Interviewer: The target is a bacterial secretion system C-terminal sorting domain-containing protein.

Target sequence: MIVNVAGDHELPAQFTLGQNYPNPFNPSTAIEYSVPQRTSVEIKVFDVLGREVATLLNEEKSAGVFTVRWDASGMASGVYFYQLQAGSFVDVKKLILLK

Starting nanobody: QVQLVESGGGLVQAGGSLRLSCAASGITSSNRLMGWYRQAPGKERELVAGILVKSGDTYYADSVKGRFTISRDNAKNTVYLQMNSLKPEDTAVYYCAALVFGSPVNPYWGQGTQVTVSS

Predicted structure:
Amino acid sequence: MIVNVAGDHELPAQFTLGQNYPNPFNPSTAIEYSVPQRTSVEIKVFDVLGREVATLLNEEKSAGVFTVRWDASGMASGVYFYQLQAGSFVDVKKLILLK
Amino acid sequence: QVQLVESGGGLVQAGGSLRLSCAASGITSSNRLMGWYRQAPGKERELVAGILVKSGDTYYADSVKGRFTISRDNAKNTVYLQMNSLKPEDTAVYYCAALVFGSPVNPYWGQGTQVTVSS
């Protein structure tokens, strides 16, 4: 279980979705995101046809800054999109799997 | 009602250029991928180029990198595909599409425009 420790840092003022690192990646990458208040947060990965290929996070989070990882060992090399949805906030970024 | 209207297809000689346009209506979310897919006879549709409308970040299939450029005009809710150095292998029906992230219905498709590249 990833424990929220954001209470040790300044609380974020807004939702953010960070660029994954490393990118390109093989086969694992990390995604940092921030949550300004307790909210149900969902992070999903989609392929280039819009098909959902993974759910990385679907849980309630307290305010803070967090990291989630994606292990894409079973996926083909290529471009994917990851989306954070939290209430009315939605953001999407591109990631590149290069095996 | 989402509508995607393509234009700019046609017949061109190898080495030539075409510019495709796709005007979108009925989509208000800026959190979407707009793109061009193509389908040659007997083949599945493939994503050729895409742009994340909000950030401007782009994607290109390896087969078109360096030759095709996707761009957007957010004021007109339109994306463009500039296709340079065209090859006979680029012959296909080109479809504009929209992926509205967070929507259970994706992609939204245009009706397609034919691109034919002759040698």

All structures and outcomes here are computed predictions, not measurements.

Numbering sequentially along each chain, what do the binder substitutions D57R and F101N do?

Designer: The mutant is a far poorer predicted binder than the start, which stays. Originally, Asp57 in CDR2 forms a salt bridge with target Lys94, and Phe101 in CDR3 lies against target Phe46, Phe81 and Val92. The mutant has no reliable pose. Reversing the charge and putting a polar group on a greasy patch could each hurt.

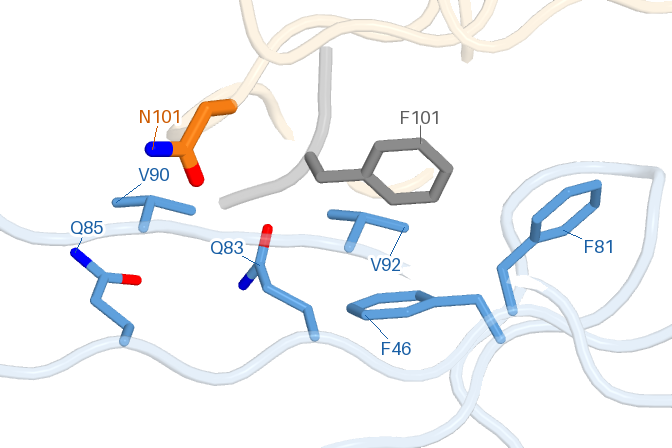
F101N laid onto the earlier pose near target Phe46, Phe81 and Val92, with the old side chain gray, the new one orange and target residues blue. Dashes in these pictures mark polar contacts in a single prediction; the text counts only contacts that most of the models share.

Interviewer: What about D57G alone?

Designer: It underperforms the start in silico and is dropped. Glycine has no charge to pair with target Lys94, which suggests the salt bridge matters, though the mutant's placement is uncertain.

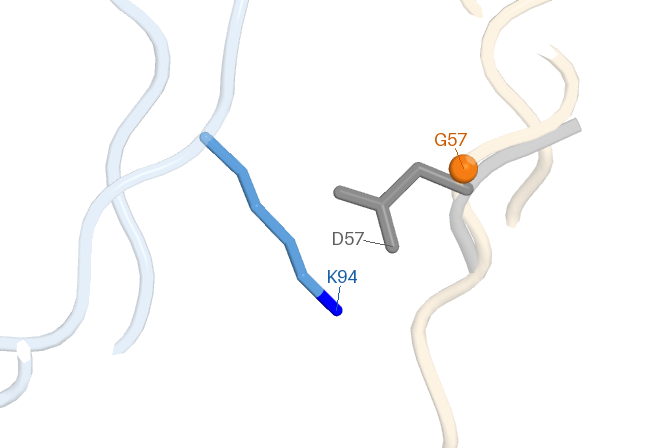
D57G beside target Lys94.

Interviewer: And L33V with L99Y?

Designer: This pair is less likely to bind, by the model, so the start stands. Leu33 in CDR1 meets target Phe81, and Leu99 in CDR3 meets target Leu49 and Gly50. Valine may fall short or tyrosine may crowd, but no dependable pose settles it.

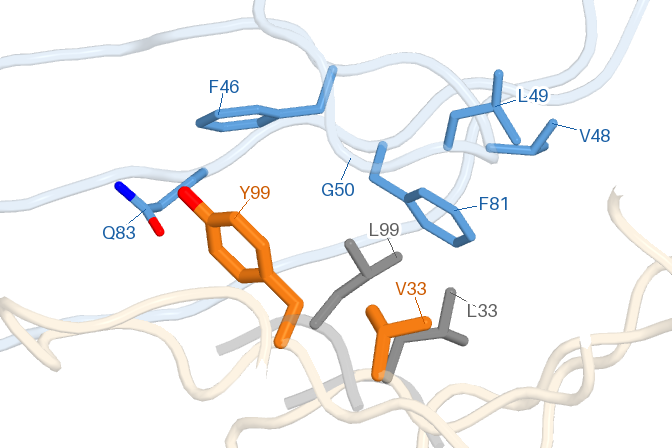
L99Y and L33V near target Leu49, Gly50 and Phe81.

Interviewer: How does F101W fare?

Designer: It is a far better predicted binder and becomes the best design so far. Tryptophan touches the same target Phe46, Phe81 and Val92, perhaps covering them more fully. Binder Lys54 gains a salt bridge to target Asp91, and binder Ser103 a backbone hydrogen bond to target Gln85, while binder Leu99 leaves target Leu49 and Gly50.

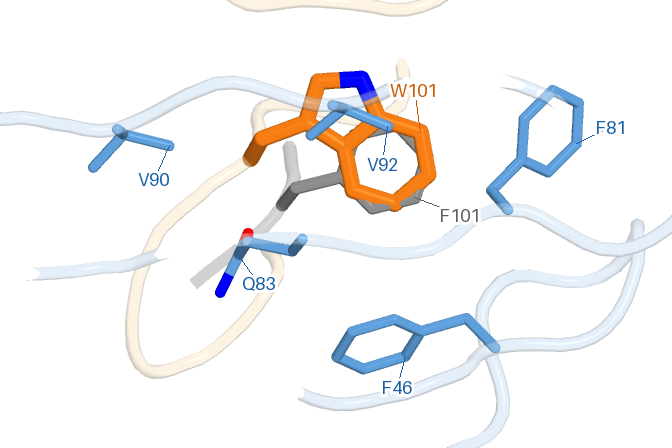
F101W among target Phe46, Phe81 and Val92.

Interviewer: What happens on adding L33Y and G102L?

Designer: The mutant underperforms badly in silico, and neither substitution is kept. Tyr33 still meets target Phe81. Gly102 in CDR3 makes a backbone hydrogen bond to target Gln83, whereas leucine finds no lasting contact, and binder Ser103 loses its backbone bond to target Gln85. Leucine may distort the loop, though tyrosine could share the blame.

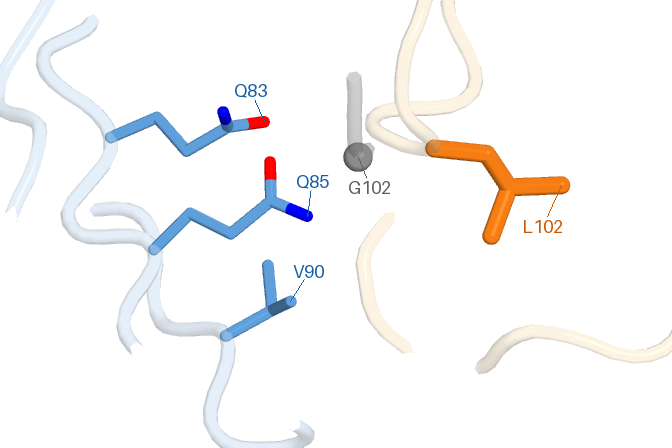
G102L near target Gln83, Gln85 and Val90.

Interviewer: And V105M?

Designer: Predicted binding is about unchanged, so valine stays. This CDR3 residue rests on target Phe46, and the longer methionine also reaches target Gly50, without evident benefit here.

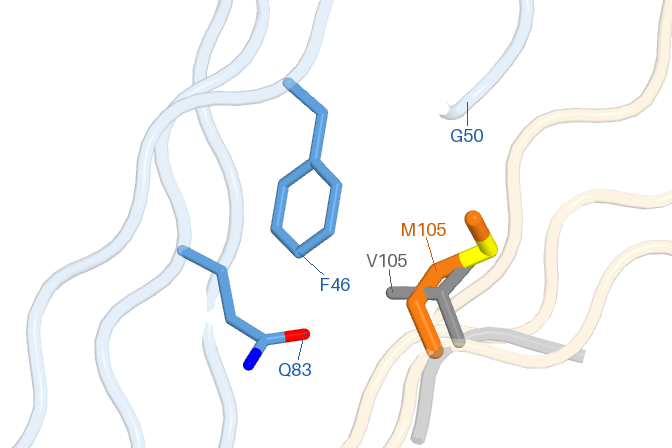
V105M beside target Phe46 and Gly50.

Interviewer: What about V105Q?

Designer: By the model, it is far less likely to bind, and it is discarded. No trustworthy pose emerges. Since valine and methionine both suit target Phe46, I infer that a polar amide is unwelcome against that ring.

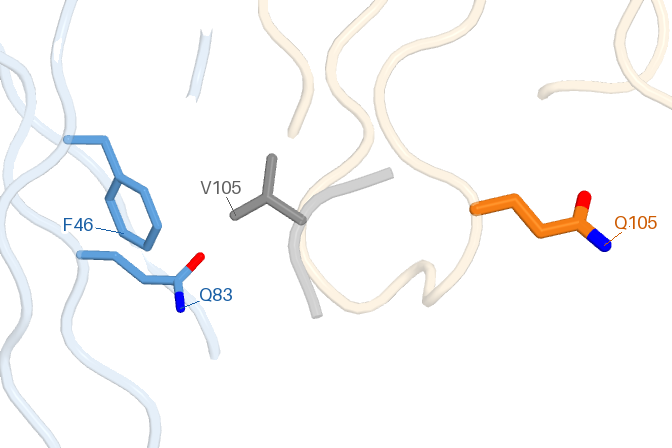
V105Q laid onto the earlier pose near target Phe46 and Gln83.

Interviewer: What does W101M do?

Designer: It gives a much poorer predicted binder, so tryptophan remains. The mutant cannot be placed with confidence, but a flexible chain probably cannot replace a broad ring against target Phe46, Phe81 and Val92. Being hydrophobic seems insufficient here.

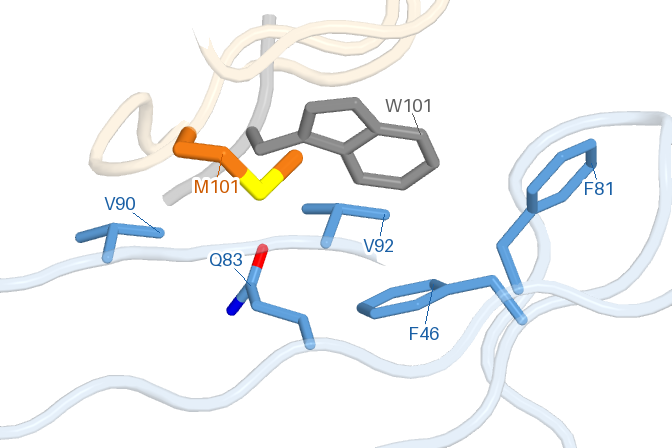
W101M among target Phe46, Phe81 and Val92.

Interviewer: And D57W together with Y59W?

Designer: They underperform heavily in silico and are set aside. Asp57's charge pairing with target Lys94 becomes impossible, and Tyr59, which leans on target Val79 from CDR2, gives way to a bulkier ring. Either could hurt, and the pose is unresolved.

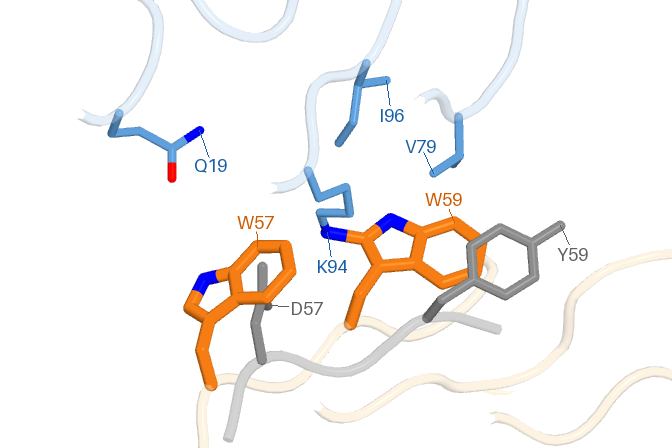
Y59W and D57W near target Val79 and Lys94.

Interviewer: How about W101F with V105M?

Designer: This mutant outperforms the best design so far in silico and replaces it. Phe101 keeps target Phe46, Phe81 and Val92 and adds Gln83, while Met105 spans target Phe46 and Gly50. Earlier, phenylalanine trails tryptophan and methionine alone changes little, so the two substitutions appear to depend on each other. The smaller ring and longer chain may fit together around target Phe46.

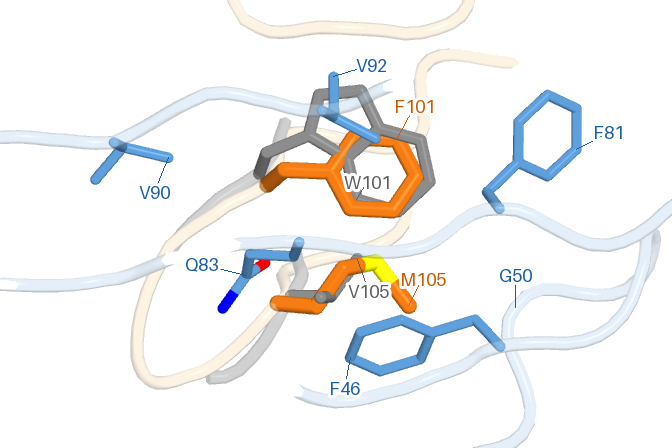
W101F and V105M near target Phe46, Gly50, Phe81 and Gln83.

Interviewer: What follows from L33F and P107A?

Designer: The result is a better predicted binder, and both are carried forward. Phe33 meets target Phe81 as leucine does, now ring against ring. In CDR3, Pro107 has no stable contact, and alanine only grazes target Leu49. Binder Tyr37, Tyr59 and Leu99 gain packing against target Val48, Lys94 and Gly50, respectively, while binder Thr58 loses a backbone bond to that lysine. Neither substitution can be credited alone.

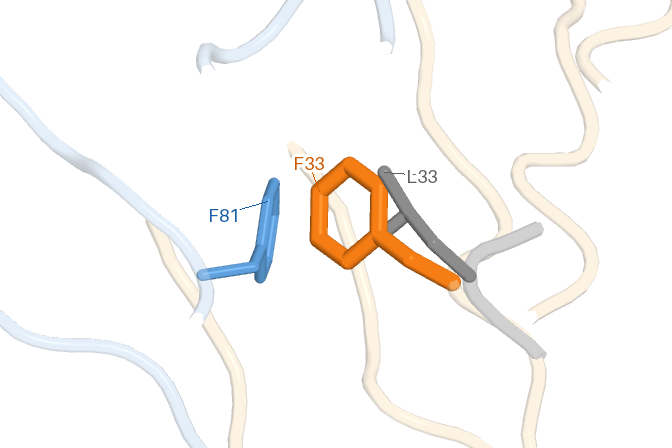
L33F beside target Phe81.

Interviewer: And F101L with S103A?

Designer: The model makes this mutant far less likely to bind, so it is dropped. Leu101 retains only target Val92, giving up Phe46, Phe81 and Gln83. Ala103 in CDR3 keeps the backbone bond to target Gln85 but lacks serine's hydroxyl, which bonds to target Glu42 and Gln85. Losing the ring is a plausible cause, given W101M, though it is not isolated here.

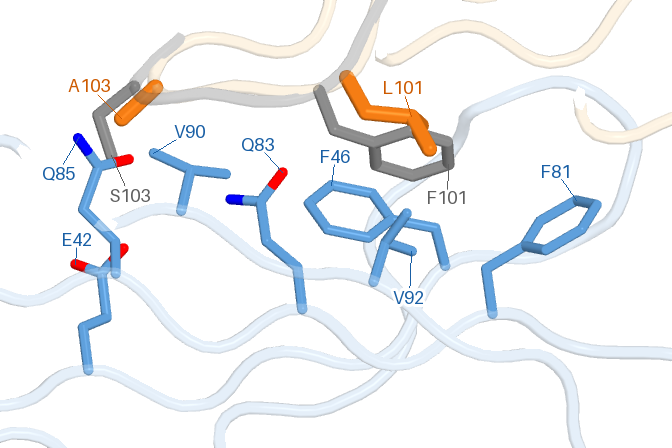
F101L and S103A near target Glu42, Phe46, Phe81, Gln85 and Val92.

Interviewer: What do S103P and M105V do?

Designer: They perform about level in silico, leaving the best design so far in place. Proline trades serine's hydrogen bonds for packing against target Gln85, and valine keeps target Phe46 but loses Gly50. Binder Leu99 picks up target Val48 and Leu49, which may compensate.

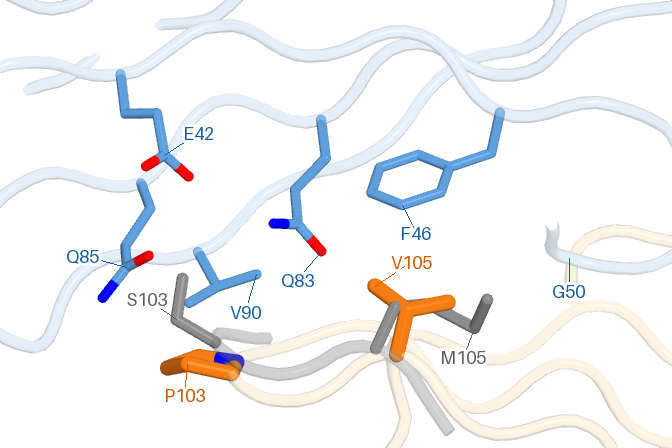
S103P and M105V near target Phe46, Gly50 and Gln85.

Interviewer: How about K54R with S103G?

Designer: This mutant is about as likely to bind, by the model, and is not adopted. Arg54 in CDR2 preserves the salt bridge to target Asp91 and adds a hydrogen bond to the backbone of target Val90. Gly103 keeps only the backbone bond to target Gln85. The gain may offset the loss, or both may matter little.

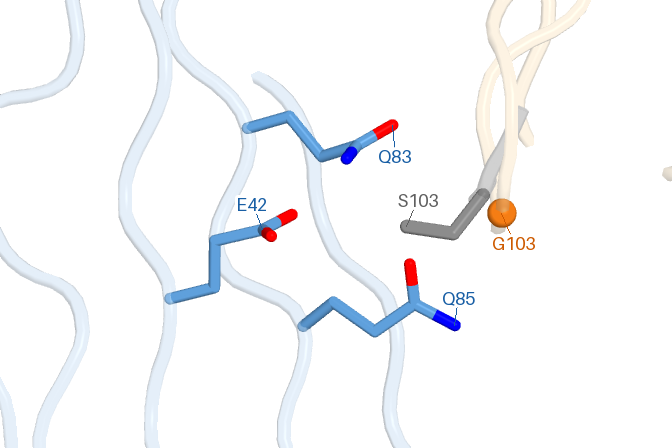
S103G near target Glu42, Gln83 and Gln85.

Interviewer: And L52D?

Designer: It is a poorer predicted binder, so leucine stays. From CDR2, Leu52 lies against target Phe81 and Lys93, whereas aspartate holds no steady contact despite that lysine's positive charge. The bridge from binder Asp57 to target Lys94 also disappears. This spot seems to need nonpolar packing.

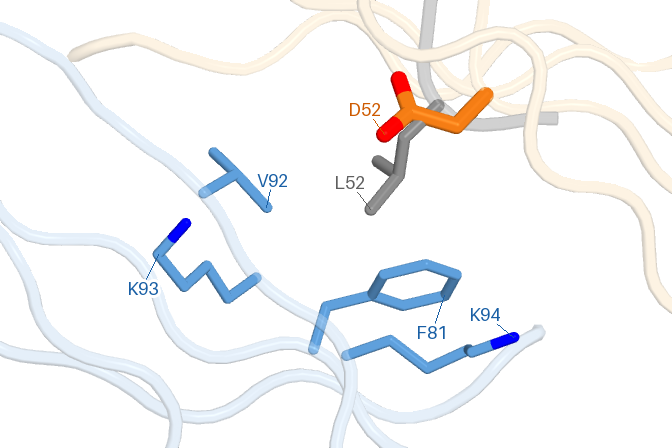
L52D near target Phe81, Lys93 and Lys94.

Interviewer: What about N31V with S103G?

Designer: The pair underperforms by a wide margin in silico and is not kept. Asn31 in CDR1 touches target Val90 and hydrogen bonds to its backbone. Valine does neither, although binder Arg32 takes up both contacts. Gly103 merely brushes target Gln85, and binder Lys54 loses its bridge to target Asp91. Since S103G is tolerated alongside K54R, suspicion falls on N31V or on the combination.

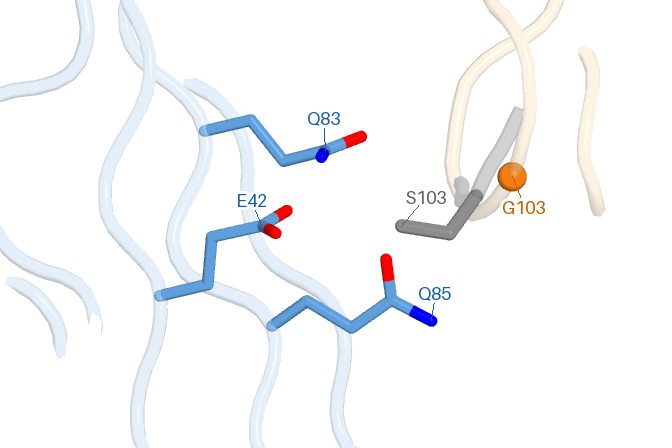
S103G beside target Glu42, Gln83 and Gln85.

Interviewer: Which design comes out best overall?

Designer: The one carrying L33F, V105M and P107A, with position 101 back at phenylalanine. It is a far better predicted binder than the start, and its interface is modelled with confidence.

Final sequence: QVQLVESGGGLVQAGGSLRLSCAASGITSSNRFMGWYRQAPGKERELVAGILVKSGDTYYADSVKGRFTISRDNAKNTVYLQMNSLKPEDTAVYYCAALVFGSPMNAYWGQGTQVTVSS

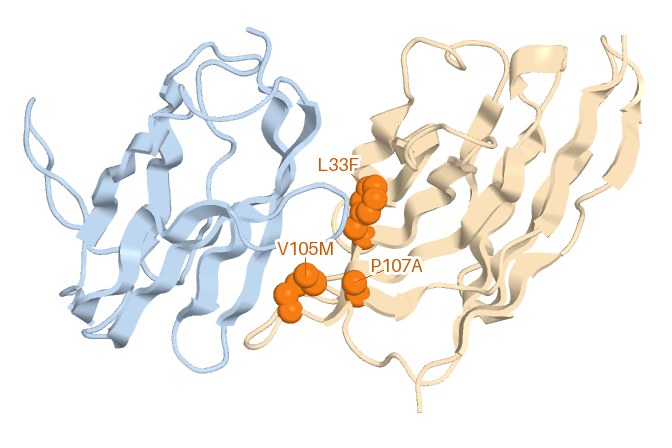
The final complex, with the target pale blue, the binder pale orange and side chains that differ from the start as orange spheres.

Interviewer: So what does this target want from a binder?

Designer: The predictions favor hydrophobic cover for target Phe46, Phe81 and Val92. On the binder, that means an aromatic ring at 101, supported by nonpolar side chains such as Phe33, Leu52 and methionine or valine at 105. Which ring suits 101 seems to depend on its neighbors. The binder's framework residues Tyr37, Leu47 and Trp109 cover the target loop at Val48 and Leu49.

Around that core, the predictions favor complementary charges, with binder Asp57 facing target Lys94 and a positive residue at binder position 54 facing target Asp91. Binder Asn31 and Gly102 look worth keeping for their hydrogen bonds, though that evidence comes from paired substitutions, while position 103 can be more forgiving. They disfavor losing the ring at 101, removing the acid at 57, and putting polar or charged side chains at 52 or 105.